Target, a winged helix-turn-helix domain-containing protein from Methanosarcina sp. Z-7115: MDMEDLNSKIGKTSRALYQKLEEGESALNRIISEKFSEGSSMDTEDLNLKIGEAAGVLYRRLEKGECTLSQIKNYLAENGFDASIAIMAIGWLAREDKIHAYKASNIWLLKLN

Starting design, a 73-residue minibinder: SDIEKEVLFIMGKMMLQAAMLIENGKPEEGLRLFEEMADELIEMIKDDPEFAKEIEEFLEDLLEELEERAKEQ

Structure prediction before any mutation:
């Protein structure tokens, strides 16, 4: 499906979603900027480092076999990654085209590409 | 598919945004934003009801975790 067809089919609903996503991103950037101005070590580099570490752990787990979304969340929690970092790691690998979702035996699974 | 990859990425961003809002003194805003985005995300994929059901159930689990975080604030 090309971009014009996708926009045509989900344009109004998609617009509302992406507008809210922009609002959330602005709020996140303000929080990060405020913590950096206060001399906090929290910044985008620290956050990206944590996400990258979680993504690496996730990638290595998926080399052993596919998982459900819930199994991945629980596995990363067992490895010390908070849920927000864990879900972002899933999204990051998906954006990099390193994993995909598929249905097997009425269960949705994630696996390496 | 491209839409499935986009859904996974959006879930990551919305979870991170909500968690950060909750932890930085805006728990009601964080929860509201997550719930509204979750509703819109499900609307975006409603033509694939089996996928939408899976994502909805997962989002409900995430919301419970966010609600627990909000109580701790």
């Amino acid at each position: 499906m090309d971009m014009e067809d996708l926009n045509s089919k989900i344009g109004k609903t998609s617009r509302a979603l992406y507008q809210k996503l922009e609002e959330g991103e602005s709020a996140l950037n303000r929080i990060i900027s405020e913590k950096f101005s206060e001399g906090s070590s929290m910044d985008t580099e620290d956050l990206n480092l944590k996400i990258g570490e979680a993504a690496g752990v996730l990638y290595r787990r998926l080399e052993k076999g596919e998982c459900t979304l819930s199994q991945i969340k629980n596995y990363l929690a067992e490895n010390g990654f908070d849920a927000s970092i864990a879900i972002m790691a899933i999204g990051w690998l998906a954006r990099e085209d390193k994993i995909h979702a598929y249905k097997a035996s009425n269960i949705w699974l994630l696996k390496l590409n | 598919s491209d839409i499935e990859k986009e859904v996974l990425f959006i879930m990551g961003k919305m979870m991170l945004q909500a968690a950060m809002l909750i932890e930085n003194g805006k728990p009601e805003e964080g929860l509201r934003l997550f719930e509204e985005m979750a509703d819109e995300l499900i609307e975006m994929i409603k033509d694939d009801p089996e996928f939408a059901k899976e994502i909805e159930e997962f989002l409900e689990d995430l919301l419970e975790e966010l609600e627990e975080r909000a109580k701790e604030q």

The site was broad and mostly helical. The binder's first helix ran across target Leu21, Leu28, Met88 and Ile90, its second covered target Leu17 and Lys20, and its third reached target Leu69, Lys73, Ile87 and the strand residue Trp108.

All structures and binding effects here were computed, not measured. Each round mutated the baseline, the best binder up to that point.

## Round 1: L8E, E40A

Binder Leu8, in helix 1, lay against target Ile90, Ala94 and Leu110, and Glu40, in helix 2, against target Leu17 and Lys20. Together, L8E and E40A were predicted to diminish binding greatly and were dropped. No reliable pose emerged, but burying a carboxylate in that hydrophobic patch was probably costly.

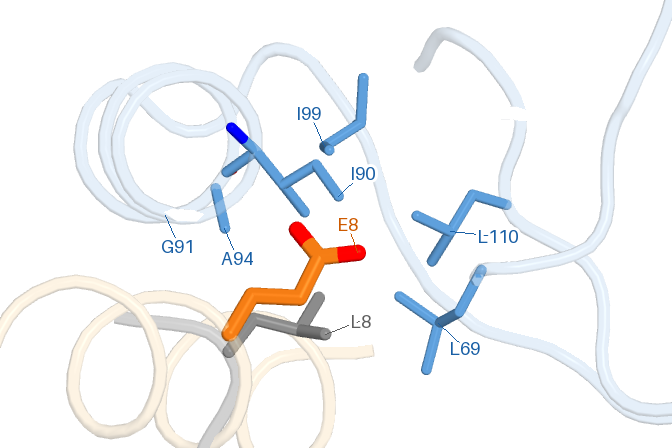
L8E laid onto the earlier pose near target Ile90, Ala94 and Leu110, with the old side chain gray, the new orange and target residues blue. Throughout, dashed lines are the polar contacts of just the one model drawn; a bond that most other predictions lack is treated as absent in the text.

## Round 2: E50I

E50I replaced a helix 3 glutamate that formed a salt bridge with target Lys103. It was predicted to boost binding greatly and entered the baseline. Ile50 rested on the target's loop residue Asn106. Exposed salt bridges often contribute little, so nonpolar packing may have been worth more in this background.

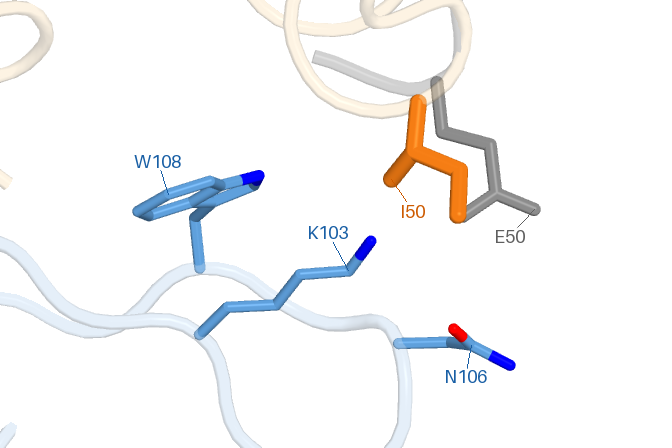
E50I near target Lys103, Asn106 and Trp108, with the old binder laid onto the new pose.

## Round 3: L8M, E29Y

L8M changed the leucine touching target Leu69, Ile90 and Leu110, and E29Y a helix 2 glutamate grazing target Ala27. Predicted binding diminished sharply, so the baseline stood. Tyr29 hydrogen-bonded to target Glu23, but Met8 lost target Leu69. Flexible methionine perhaps filled the patch less well.

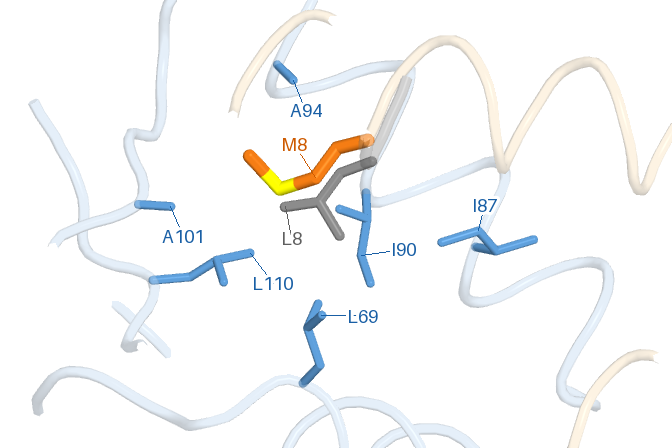
L8M among target Leu69, Ile90 and Leu110.

## Round 4: F9H, L33N, D61P

Before F9H, L33N and D61P, binder Phe9 leaned on target Arg95, Leu33 touched target Glu23, and Asp61 paired with target Lys73. The trio, predicted to diminish binding greatly, was discarded. His9 kept its partner, while the other two lost theirs. Proline may also have distorted helix 3.

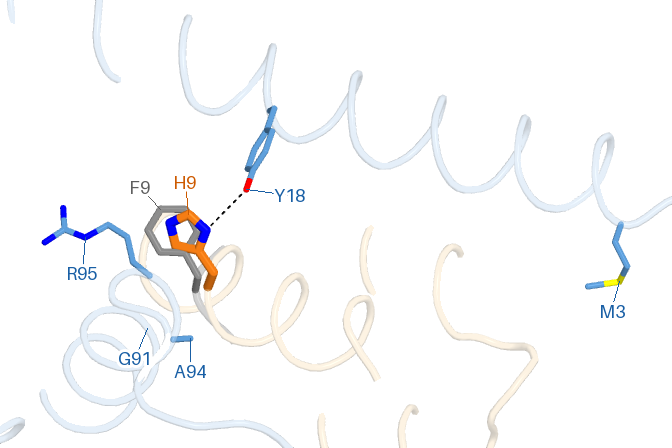
F9H beside target Tyr18, Gly91 and Arg95.

## Round 5: M20D, L41V

M20D altered a helix 1 methionine nestled among target Leu28, Met42 and Thr44, while L41V shortened a helix 2 contact with target Leu17. Modelled binding diminished steeply, and neither was kept. The complex could not be placed with confidence; a charge in this largely nonpolar pocket was a likely liability.

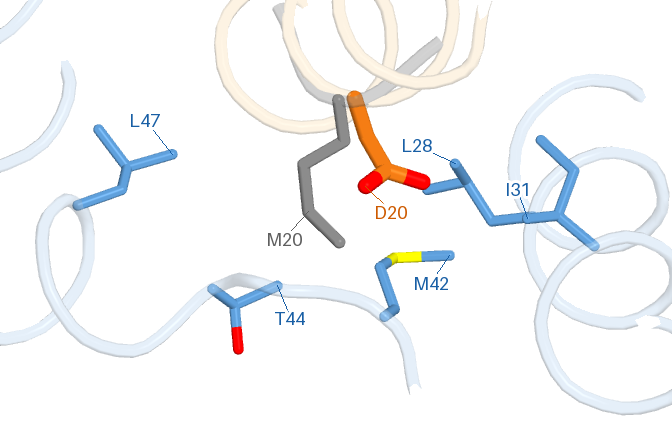
M20D laid onto the earlier pose near target Leu28, Met42 and Thr44.

## Round 6: M44R, E65N

Binder Met44 covered target Ser14 and Leu17, and Glu65 hydrogen-bonded to the target backbone at Ala83 and Ser84. M44R with E65N was predicted to diminish binding severely and was rejected. Both new residues made only glancing contact. Arginine probably suited the leucine surface poorly, and asparagine seemed too short to cap the target helix.

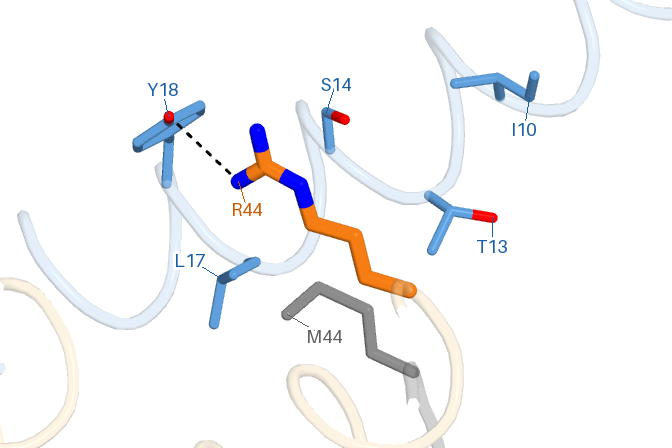
M44R near target Thr13, Ser14 and Leu17.

## Round 7: F58M

F58M removed a helix 3 ring seated against target Leu69, Lys73 and Ile87. This mutation alone was predicted to diminish binding greatly, so Phe58 stayed. Methionine only brushed target Leu69 and Ile87, suggesting that the ring's breadth and rigidity mattered.

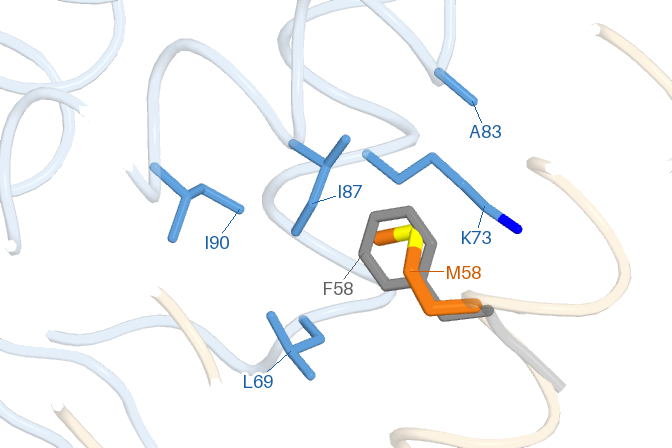
F58M facing target Leu69, Lys73 and Ile87.

## Round 8: M15F, I50E, R69I

Binder Met15 touched target Ser84, Ile87 and Met88, Ile50 met target Asn106, and Arg69 paired with target Asp82. M15F, I50E and R69I left predicted binding about the same, and the baseline held. Phe15 lost target Ile87, Ile69 made no lasting contact, and Glu50 regained target Lys103. The contacts did not explain why undoing round 2 was tolerated here.

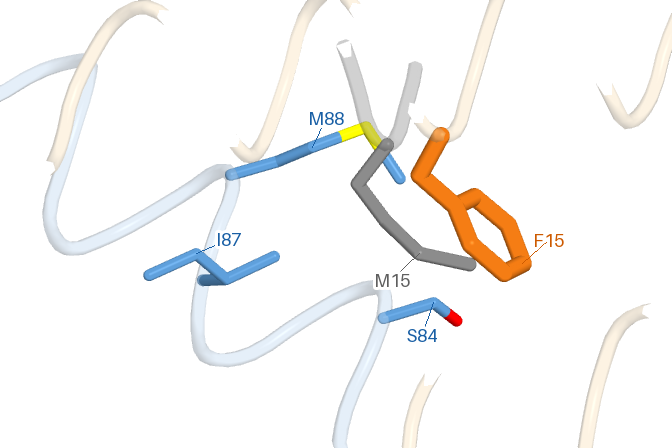
M15F beside target Ser84, Ile87 and Met88.

## Round 9: L8F, L16Y, A38S

L8F enlarged the leucine on target Leu69, Ile90 and Leu110, and L16Y the one on target Leu47 and Met88; A38S lay off the interface. The set was predicted to boost binding and became the baseline. Phe8 added target Ala101, while Tyr16 reached target Ile51 and hydrogen-bonded to target Asn48. The larger rings plausibly filled spare room along helix 1, though no mutation was tested alone.

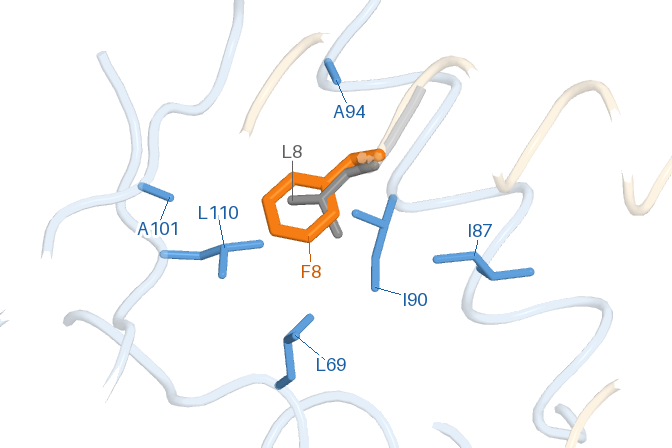
L8F among target Leu69, Ile90, Ala101 and Leu110.

## Round 10: E4L, M15H, F58M

E4L changed a helix 1 glutamate lying on target Ala101 and Trp108, while M15H and F58M changed two neighbours of target Ile87. The prediction was for greatly diminished binding, and none was retained. Leu4 lost contact, His15 traded packing for a hydrogen bond to target Ser84, and Met58 held only target Leu69. Given round 7, F58M could explain much of the loss.

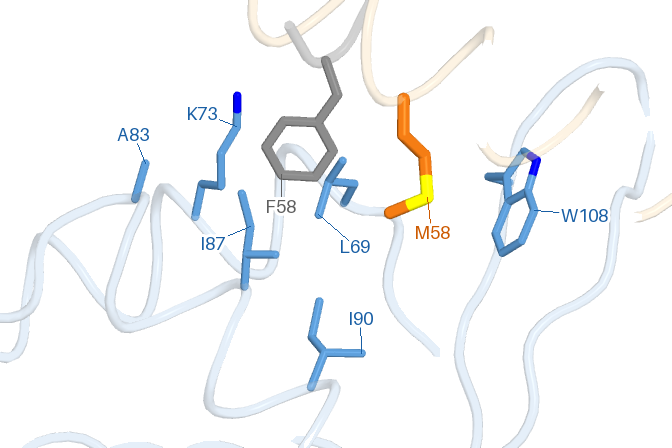
F58M near target Leu69, Lys73, Ile87 and Trp108.

## Round 11: E4F, I50L

E4F and I50L replaced the glutamate on target Ala101 and Trp108 and the isoleucine on target Asn106. They were predicted to diminish binding greatly and were set aside. Both new residues kept the same partners, so the contacts offered no clear reason.

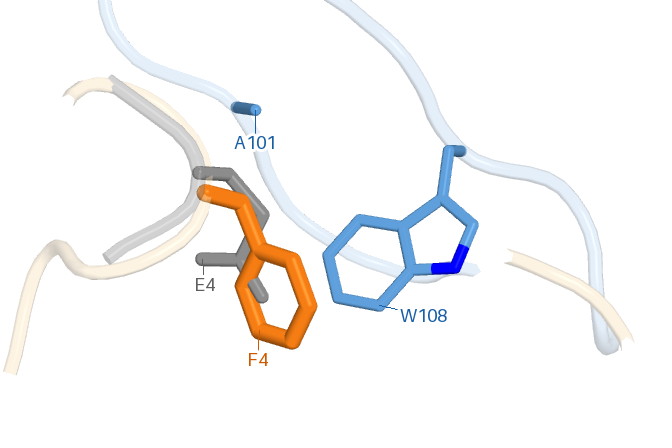
E4F beside target Ala101 and Trp108.

## Round 12: R32Y, D48S, L62S

Binder Arg32 and Asp48 skimmed target Glu23 and Trp108 respectively, whereas Leu62, in helix 3, sat on target Ala83 and Ile87. With R32Y, D48S and L62S, computed binding diminished, leaving the baseline in place. Tyr32 and Ser48 made no stable contact, and Ser62 exchanged target Ile87 for Ser84, possibly sacrificing hydrophobic cover.

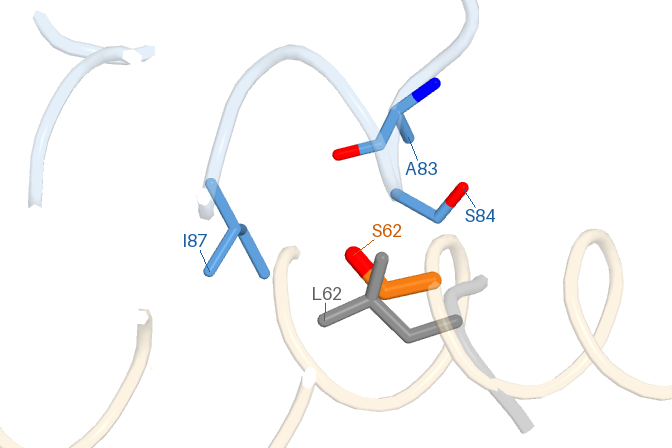
L62S near target Ala83, Ser84 and Ile87.

## Round 13: E4P, F8L, I50E

E4P replaced the glutamate on target Ala101 and Trp108, while F8L and I50E reverted the residues at the target's Ile90 patch and Asn106. Binding was predicted to diminish sharply, and all were dropped. Pro4 disengaged, Leu8 missed target Leu69 and Ala101, and Glu50 hydrogen-bonded to target Asn106. Thinner packing against the target's strands probably contributed.

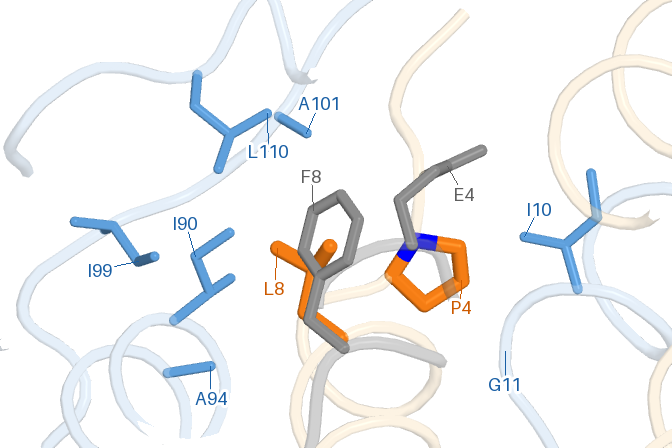
F8L and E4P with target Ile90, Ala101 and Leu110.

## Round 14: E43L, F51R

E43L changed a helix 2 residue just reaching target Thr13, and F51R a helix 3 ring against target Trp108. The pair was predicted to diminish binding and went no further. Leu43 had no steady partner. Arg51 retained target Trp108 but approached target Lys103, where like charges may have repelled.

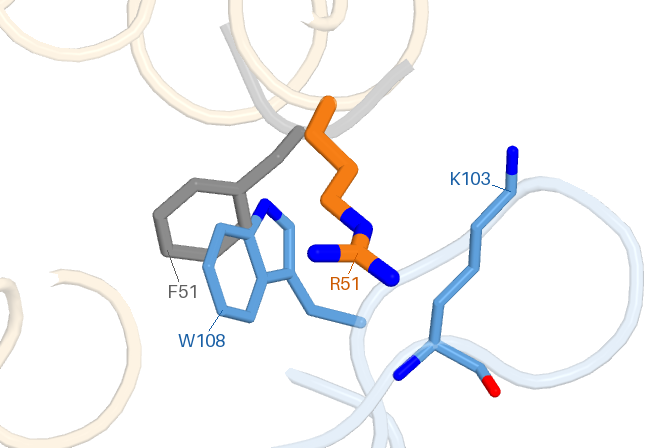
F51R beside target Lys103 and Trp108.

## Round 15: E43Q, F58Y

E43Q neutralized the glutamate near target Thr13, and F58Y added a hydroxyl to the ring on target Leu69, Lys73 and Ile87. Predicted binding diminished, so neither was adopted. Gln43 lost touch, while Tyr58 kept its packing and hydrogen-bonded to the target backbone at Ala83 and Ile87. Those bonds may not have repaid the cost of desolvating the hydroxyl.

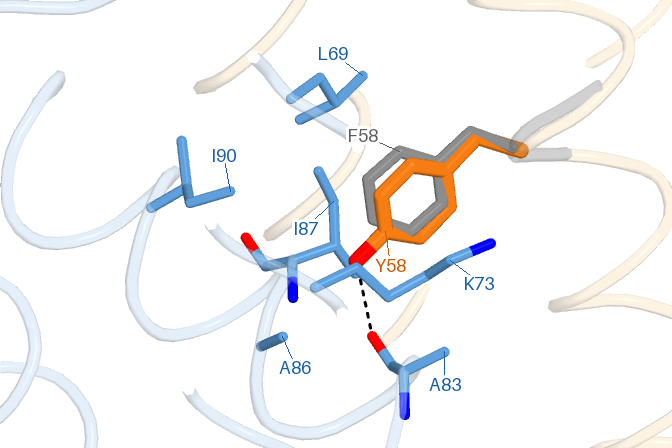
F58Y among target Leu69, Lys73, Ala83 and Ile87.

## Round 16: K13R, M20L

In helix 1, binder Lys13 touched target Leu21 and paired with target Glu25, while Met20 lay among target Leu28, Met42, Thr44 and Leu47. K13R and M20L were predicted to boost binding and joined the baseline. Arg13 kept the packing without the salt bridge, and Leu20 kept methionine's partners. The less flexible leucine may have paid less entropy on binding, but either mutation could have been responsible.

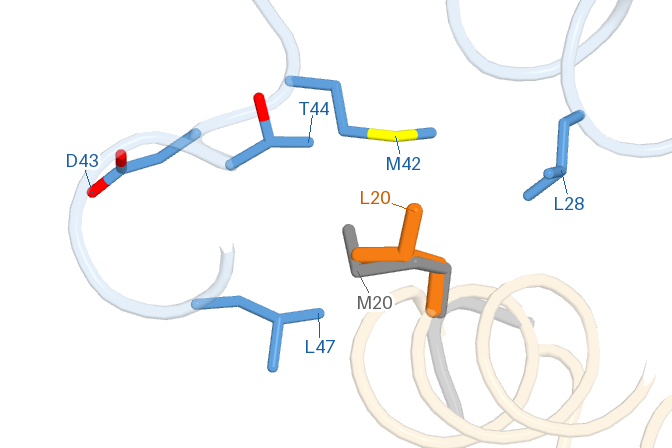
M20L among target Leu28, Met42, Thr44 and Leu47.

## Round 17: E40L

E40L replaced the helix 2 glutamate resting on target Leu17. Predicted binding was essentially unchanged, and Glu40 remained. Leu40 added target Ala16, a gain perhaps offset by binder Leu33 leaving target Glu23.

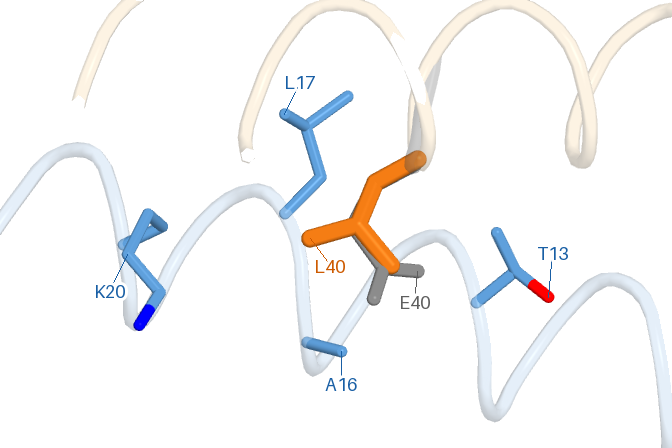
E40L near target Ala16, Leu17 and Lys20.

## The final design

The best design came from round 16: SDIEKEVFFIMGRMMYQAALLIENGKPEEGLRLFEEMSDELIEMIKDDPIFAKEIEEFLEDLLEELEERAKEQ

It carried L8F, K13R, L16Y, M20L, A38S and E50I, which together were predicted to boost binding greatly over the start.

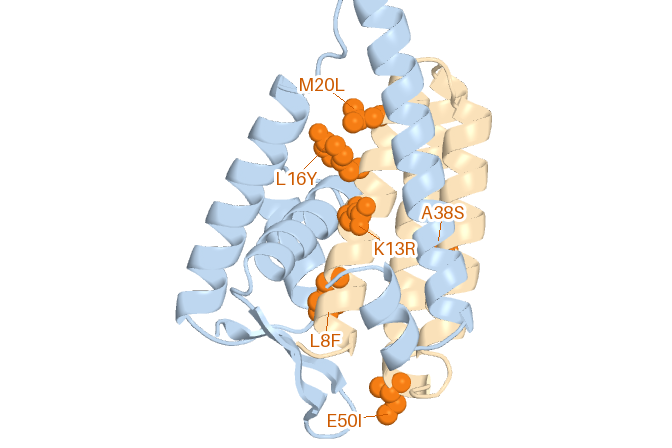
The final complex, with the target pale blue, the binder pale orange and the mutated side chains as orange spheres.

The predictions favored a binder whose first helix filled the target's hydrophobic patches, with phenylalanine at position 8, tyrosine at 16 and leucine at 20, the last tested only alongside Arg13. The most direct evidence lay in helix 3, for Phe58 against target Leu69 and Ile87 and for Ile50 at target Asn106, though the latter's benefit seemed to depend on context.

Combined mutations more tentatively supported keeping binder Met44, Phe51 and Leu62 nonpolar, Glu4 on target Trp108, and Glu65 bonded to the target backbone. The predictions argued against charges in hydrophobic patches, a cation beside target Lys103, prolines in helices, and trading close nonpolar packing for new hydrogen bonds.